The starting design was a nanobody of 118 residues, for which no reliable position on its target could be predicted. The target was a primosomal replication protein PriB/PriC domain protein from Gammaproteobacteria, possibly just one domain of it.

Target: MRLDQIQQMIDKYVEAELAVLEGKSITFNGRNVTRENLAEIRKGREYWEERLSKVQRQQAHQNASGRFKLVRF

Starting nanobody: QVQLVESGGGLVQAGGSLRLSCAASGSLSGDDIVGWYRQAPGKERELVAAIFLSGVITYYADSVKGRFTISRDNAKNTVYLQMNSLKPEDTAVYYCAALNLRTAPSYWGQGTQVTVSS

In silico complex, binder last:
């Protein structure tokens, strides 16, 4: 899964979290969610944040391994 | 209990910049979210940007991505909104709010007027 797709998922969960914290009822992933669903929404956000962190560590490792190409800059 | 005071608004020409400040006069919890909202005359209040105090997560509405930056200074207990490349449609009263699990939003500032002339 690409880094930008993971970021898009995080953004969607953040939007949902903020909306229910404002007291709104919204449609999210085909369901109506409210403040009662906050824990589930936060778990989803935390999952995607962890996915982002893993991908960023993997990219940092791969960039270090490919250093020879970058040094020519 | 937290009181929020916005500052930094004013009149600016299109293309200009302003930096808004949201000073908190109480302890913000590590799981609080500080959001910047704006409301133009005759429109509903909308979320502009937010920062999660528990981490480095920031959020921006599509209309301000690339132009606005939210940041935090923990030493000053203050959240900033740096607004660049301002457009007339950014004209609004800007509010900051602290959002948490118990009430949403728990605390709002009084608002600061931003006016962008063409």
């Amino acid at each position: 899964m690409r880094l930008d797709q993971i970021q898009q998922m995080i953004d969607k969960y953040v939007e949902a979290e903020l909306a229910v914290l404002e007291g709104k009822s919204i449609t999210f992933n085909g369901r109506n969610v409210t403040r009662e669903n906050l824990a589930e929404i936060r778990k989803g956000r935390e999952y995607w944040e962890e996915r982002l962190s893993k991908v960023q560590r993997q990219q940092a490792h791969q960039n270090a391994s490919g250093r020879f190409k970058l040094v020519r800059f | 209990q937290v009181q929020l005071v916005e500052s930094g608004g004013g009149l600016v020409q299109a293309g200009g910049s302003l930096r808004l400040s949201c000073a908190a006069s109480g302890s913000l919890s590590g799981d609080d979210i500080v959001g910047w909202y704006r409301q133009a005359p005759g429109k509903e209040r909308e979320l502009v940007a937010a920062i999660f105090l528990s981490g480095v997560i920031t959020y921006y509405a599509d209309s301000v991505k690339g132009r606005f930056t939210i940041s935090r200074d923990n030493a000053k207990n203050t959240v900033y909104l740096q607004m660049n490349s301002l457009k007339p449609e950014d004209t609004a009263v800007y509010y900051c709010a602290a959002l948490n699990l118990r009430t949403a939003p728990s605390y709002w500032g009084q608002g600061t007027q931003v006016t962008v002339s063409s």

Every structure and effect described here was computed, with nothing measured in a laboratory. Residues are numbered sequentially along each chain, rather than by an antibody scheme. Each trial modified the best design so far, called the parent.

## Trial 1: L101D

Leu101, in the binder's CDR3, had no assignable contacts in the starting design. Its replacement with aspartate was predicted to improve binding. The nanobody now adopted a defined position, with Asp101 resting against the target's Leu38 and forming a salt bridge with its Arg42. That charge pairing probably helped anchor the loop, and this design became the parent.

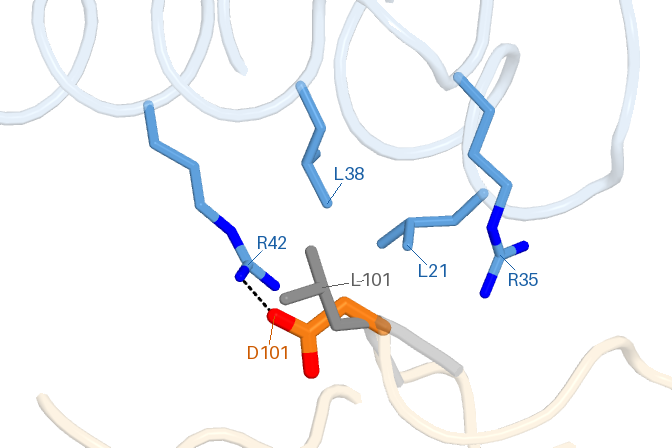
L101D beside target Leu21, Arg35, Leu38 and Arg42, with the old side chain gray, the new one orange and target residues blue. Throughout, dashed lines are the polar contacts of just the one model drawn; the text follows the consensus of the predictions, so the two can differ.

## Trial 2: A50Y/L99V/R102L

Ala50 in CDR2 lay against the target's Leu18. In CDR3, Leu99 met its Leu21 and Arg102 grazed its Arg35. Together, the replacements were predicted to impair binding severely, leaving no dependable arrangement. Crowding by tyrosine, the shorter reach of valine or the lost charge could each have contributed.

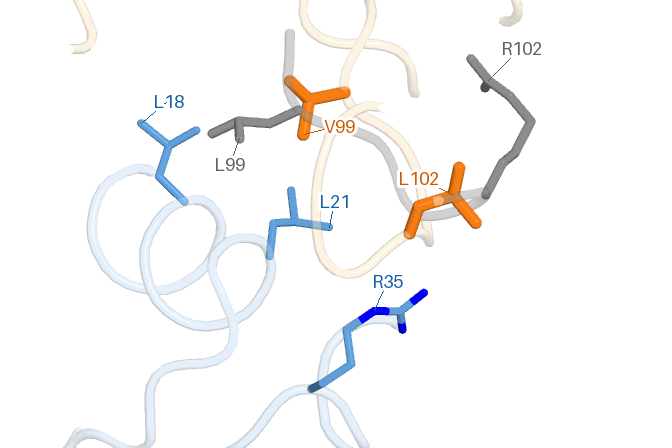
L99V and R102L with target Leu18, Leu21 and Arg35.

## Trial 3: I33M

Ile33 in CDR1 packed against the target's Glu17 and Leu18. This replacement alone was predicted to impair binding greatly, and the nanobody no longer settled in one place. Methionine is also hydrophobic, so the compact, branched shape of isoleucine was probably what mattered.

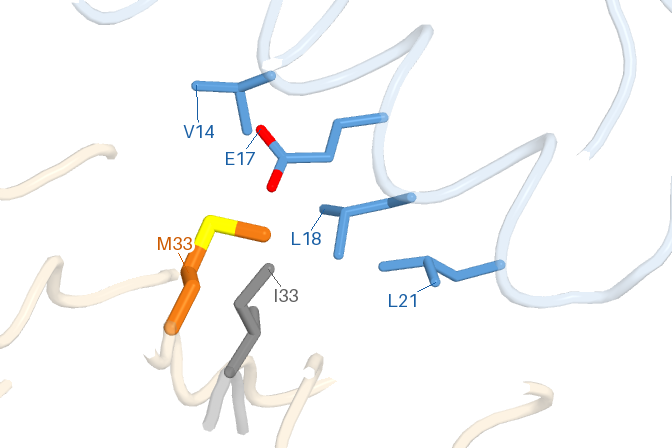
I33M with target Val14, Glu17, Leu18 and Leu21.

## Trial 4: Y59H

Tyr59 in CDR2 touched the target's Val14 and Glu15 and hydrogen-bonded to the latter. Histidine left predicted binding essentially unchanged. It lost the hydrogen bond but kept both packing contacts and reached the target's Leu18, suggesting that another ring could do similar work. The parent kept tyrosine.

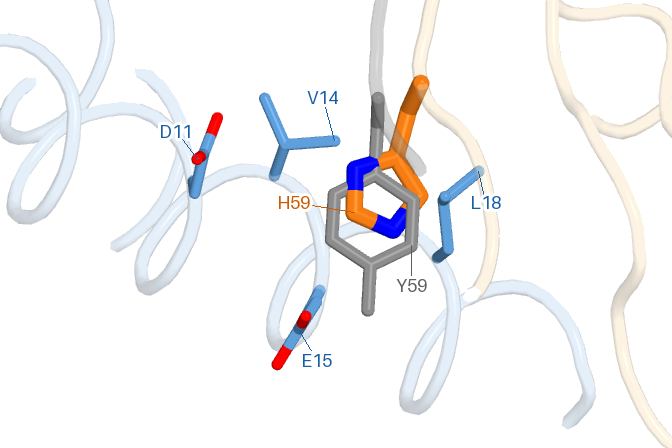
Y59H with target Asp11, Val14, Glu15 and Leu18.

## Trial 5: F52Y/Y59D

Phe52 in CDR2 contacted the target's Val14, Glu17 and Arg45, while Tyr59 lay on its Val14 and Glu15. The pair was predicted to impair binding, and no clear placement emerged. Aspartate removed a ring and may have repelled the target's Glu15, although the hydroxyl added at position 52 could also have been responsible.

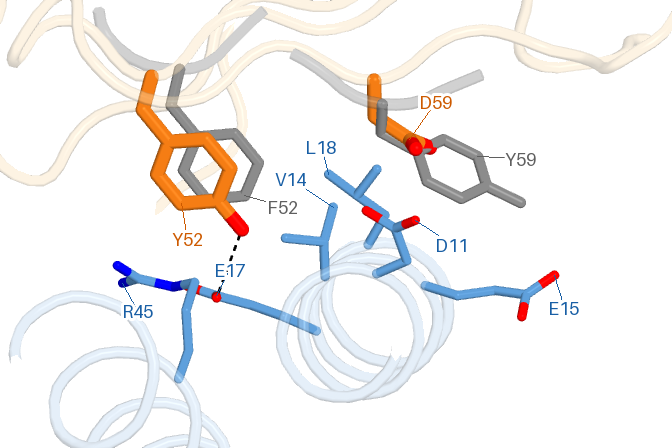
F52Y and Y59D with target Asp11, Val14, Glu15, Glu17, Leu18 and Arg45.

## Trial 6: A50Y/Y59R

These replacements altered Ala50, against the target's Leu18, and Tyr59, against its Val14 and Glu15. The prediction was again impaired binding, without a trustworthy position. Arginine might have complemented the target's Glu15, but any such benefit seemed outweighed by losing the ring or enlarging residue 50.

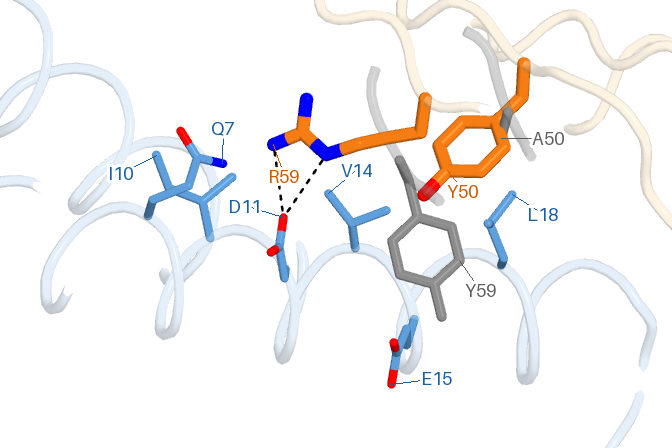
Y59R and A50Y with target Gln7, Ile10, Asp11, Val14, Glu15 and Leu18.

## Trial 7: F52L/D101T/P105D

Phe52 contacted the target's Val14, Glu17 and Arg45, and Asp101 met its Leu38 and Arg42. Pro105 in CDR3 only brushed its Leu21, Glu22 and Arg35. The combination was predicted to improve binding and became the parent.

The nanobody shifted, with Leu52 touching only the target's Arg45. Thr101 packed against the target's Arg42 and made a backbone hydrogen bond to it, while Asp105 formed a salt bridge with its Arg35. Binder Tyr37 and Ala97 reached target Leu21, and binder Ile57 reached target Ile10, as Ala50 and Asn100 in the binder lost contacts. The benefit may have come from this overall reseating, and no single replacement could be credited.

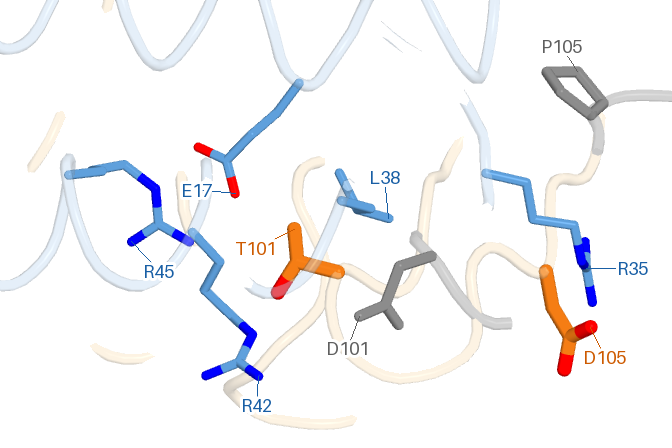
D101T and P105D, with the old binder laid onto the new pose, beside target Glu17, Arg35, Leu38, Arg42 and Arg45.

## Trial 8: L28T/I57Y

Leu28 in CDR1 had no lasting contact, whereas Ile57 in CDR2 touched the target's Ile10 and Glu49. This pair was predicted to impair binding.

Thr28 made no stable contact either. Tyr57 lay along the target's Gln7, Ile10, Asp11 and Val14, hydrogen-bonding to Gln7 and Asp11, and binder Arg102 paired with target Glu46. However, binder Tyr37 and Ala97 left target Leu21, and binder Leu99 left target Glu17. Those losses, or an indirect effect of Thr28 on its loop, may have outweighed the gains.

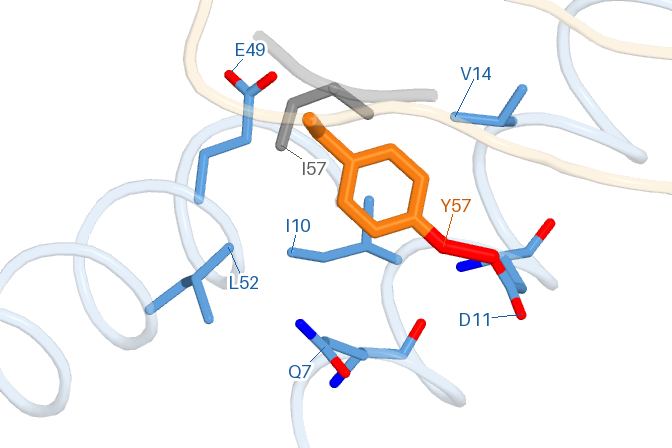
I57Y with target Gln7, Ile10, Asp11, Val14, Glu49 and Leu52.

## Trial 9: I33L/T101K/D105E

Ile33 rested on the target's Glu17 and Leu18, Thr101 held its Arg42, and Asp105 paired with its Arg35. Predicted binding was greatly impaired, and the complex lost its defined arrangement. The result fitted the earlier sensitivity of position 33, but lysine near the target's Arg42 was also a plausible cause.

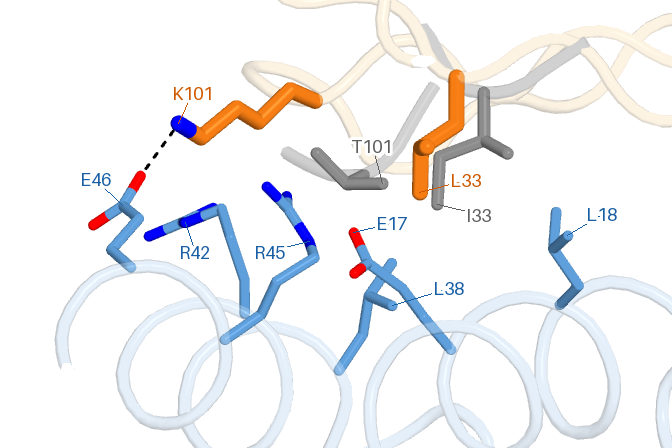
T101K and I33L with target Glu17, Leu18, Leu38, Arg42, Arg45 and Glu46.

## Trial 10: I57Y/L99F

Ile57 touched the target's Ile10 and Glu49, and Leu99 its Glu17, Leu18 and Leu21. These replacements were predicted to improve binding greatly, and both were carried forward.

Tyr57 packed against the target's Ile10 and Leu52 and hydrogen-bonded to its Asp11 and the backbone of its Gln7. Phe99 covered the target's Leu18, Leu21 and Glu22. The binder's Leu52, Thr101 and Arg102 gained contacts with target Val14, Glu17 and Glu46, respectively, the last a salt bridge. Binder Tyr37 and Ala97 again left target Leu21, and binder Ile33 left target Glu17. The contrast with trial 8 suggested that Phe99 compensated around the target's Leu21, although the absence of L28T may also have mattered.

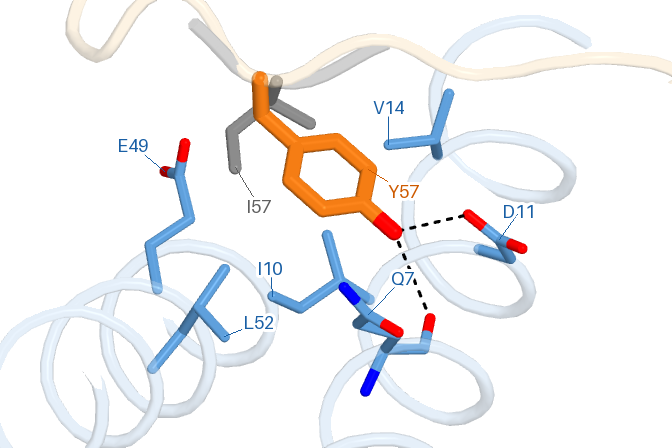
I57Y with target Gln7, Ile10, Asp11, Val14, Glu49 and Leu52.

## Trial 11: L52V/V56G

In CDR2, the binder's Leu52 contacted the target's Val14 and Arg45, while Val56 had no persistent partner. Shrinking both was predicted to improve binding, giving a new parent. Val52 kept only the contact with target Arg45, and Gly56 made none, so the contacts did not explain the gain.

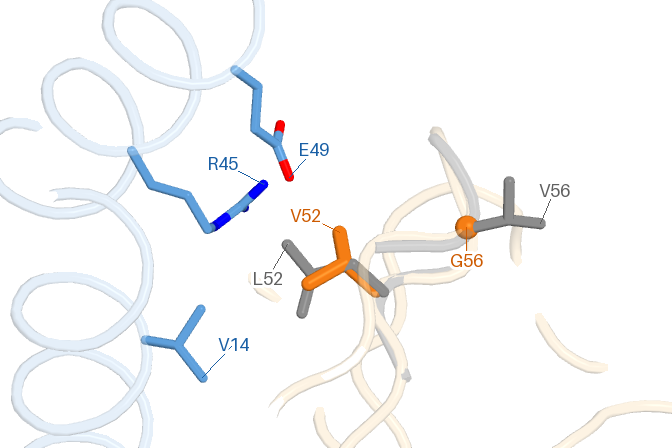
L52V and V56G with target Val14, Arg45 and Glu49.

## Trial 12: F99L

Phe99 covered the target's Leu18, Leu21 and Glu22. Restoring leucine was predicted to impair binding. Leu99 touched the target's Glu17, Leu18, Leu21 and Leu38, and binder Ala97, Ser106 and Trp108 also met target Leu21. Yet binder Thr101 left target Glu17, and the Arg102 salt bridge to target Glu46 disappeared. This single replacement showed the predicted value of phenylalanine, whose broad ring probably helped position the rest of CDR3.

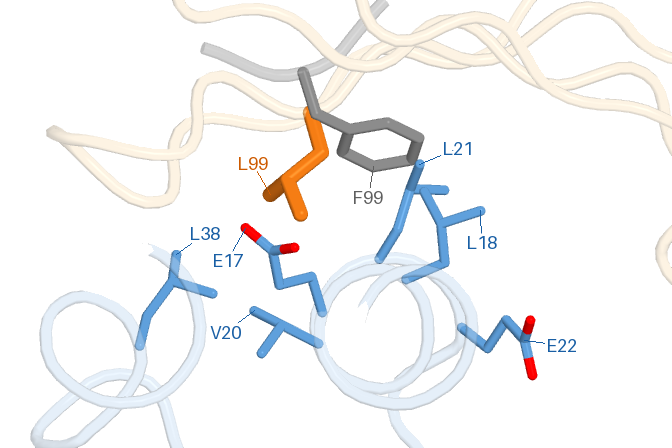
F99L with target Glu17, Leu18, Val20, Leu21, Glu22 and Leu38.

## Trial 13: S54H/F99P

Ser54 in CDR2 skimmed the target's Arg45 and Glu49, while Phe99 lay on its Leu18, Leu21 and Glu22. The two replacements were predicted to impair binding. His54 found no steady partner, Pro99 kept only the two leucines, and binder Thr101 lost the target's Glu17 and Arg42. Proline's constrained backbone may have reshaped CDR3, though its effect was not isolated.

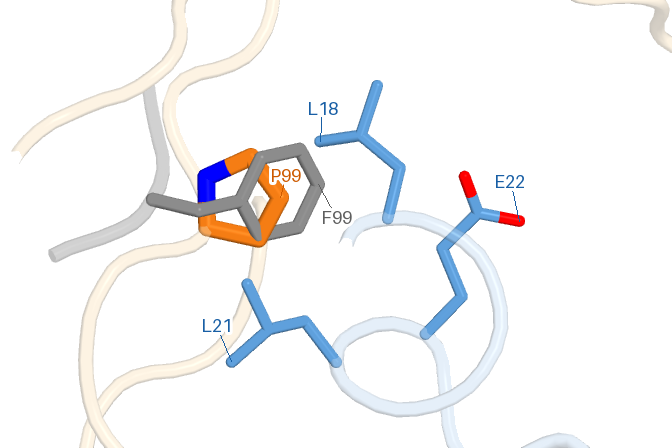
F99P with target Leu18, Leu21 and Glu22.

## Trial 14: F99L/T101K/R102D

Phe99 covered the patch around the target's Leu21, and Thr101 touched its Glu17 and Arg42. Arg102 packed against the target's Arg42, despite their like charges, and paired with its Glu46. A large impairment of binding was predicted.

Leu99 met the target's Glu17, Leu21 and Leu38, Lys101 kept only the backbone hydrogen bond to its Arg42, and Asp102 had no lasting contact. Binder Asp32 and Asp105 gained salt bridges to target Arg45 and Arg35, respectively, but Asp32 also approached the like-charged target Glu17. The new bridges apparently could not offset the disrupted CDR3 contacts.

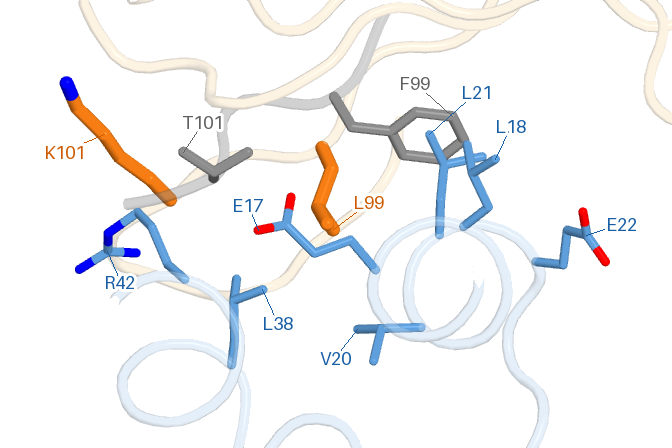
F99L and T101K with target Glu17, Leu18, Val20, Leu21, Glu22, Leu38 and Arg42.

## Trial 15: T101Y

Thr101 sat against the target's Glu17 and Arg42, with a backbone hydrogen bond to the arginine. Tyrosine was predicted to impair binding. It packed on the target's Leu38 and Arg42 but lost the hydrogen bond. Binder Arg102 let go of target Arg42 and Glu46, while binder Lys65 gained a salt bridge to target Asp11. The bulky ring probably displaced the loop.

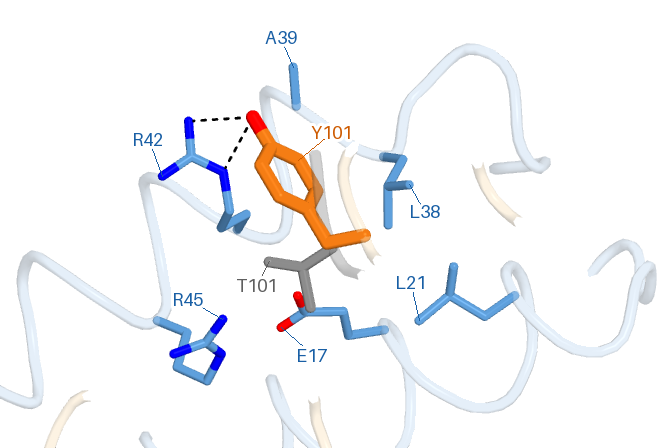
T101Y with target Glu17, Leu21, Leu38, Ala39, Arg42 and Arg45.

## Trial 16: A50K/T101L/R102N

Ala50 lightly touched the target's Val14 and Leu18, Thr101 met its Glu17 and Arg42, and Arg102 its Arg42 and Glu46. Changing all three was predicted to impair binding severely, with no reliable placement remaining. Possible causes included a charge beside hydrophobic residues, a larger nonpolar residue at 101 and the removal of the salt-bridging arginine.

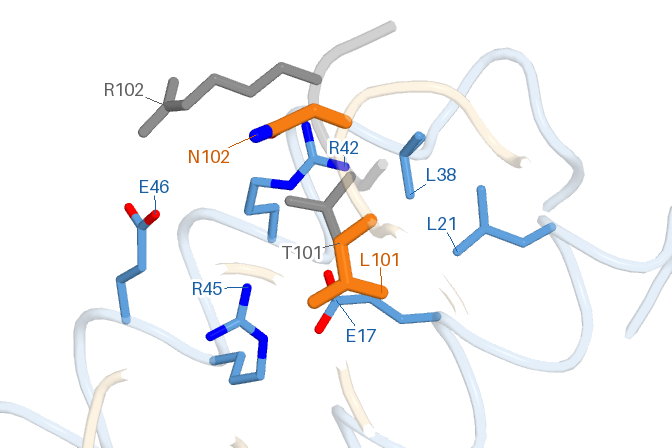
T101L and R102N with target Glu17, Leu21, Leu38, Arg42, Arg45 and Glu46.

## The final design

The best design came from trial 11 and differed from the start by F52V/V56G/I57Y/L99F/L101T/P105D. It had a confidently modelled interface on a largely helical surface, and its predicted binding was far better than at the start.

Final nanobody: QVQLVESGGGLVQAGGSLRLSCAASGSLSGDDIVGWYRQAPGKERELVAAIVLSGGYTYYADSVKGRFTISRDNAKNTVYLQMNSLKPEDTAVYYCAAFNTRTADSYWGQGTQVTVSS

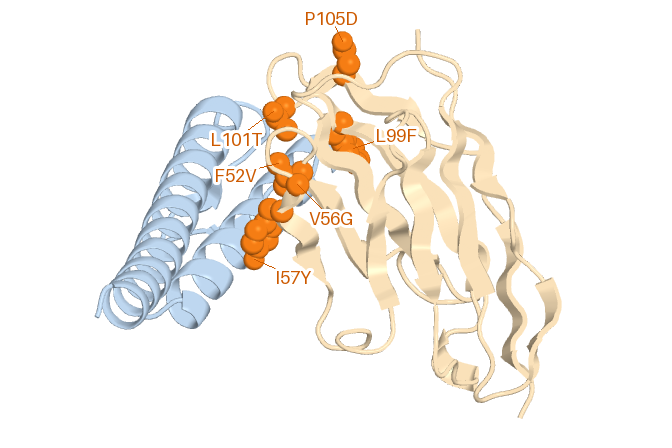
The whole final complex, with the target pale blue, the binder pale orange and side chains that differ from the start as orange spheres.

The predictions favored a binder that covered the target's Leu18 and Leu21 with hydrophobic side chains, notably Phe99 and the branched Ile33. The framework assisted, with Leu47 on target Leu18 and Tyr37 hydrogen-bonded to target Glu22. Along the same face, Tyr57 and Tyr59 combined ring packing with hydrogen bonds to the target's Asp11 and Glu15, respectively, although histidine served about as well at 59. Around the target's Arg42, Arg45 and Glu46, the favored set was a compact Val52, a small polar residue at 101 and a salt-bridging Arg102.

The predictions argued against methionine at 33, leucine in place of Phe99, and tyrosine at 101. Large residues at 50, aspartate or arginine at 59, lysine at 101 and removal of Arg102 were also disfavored, though only in combination with other replacements.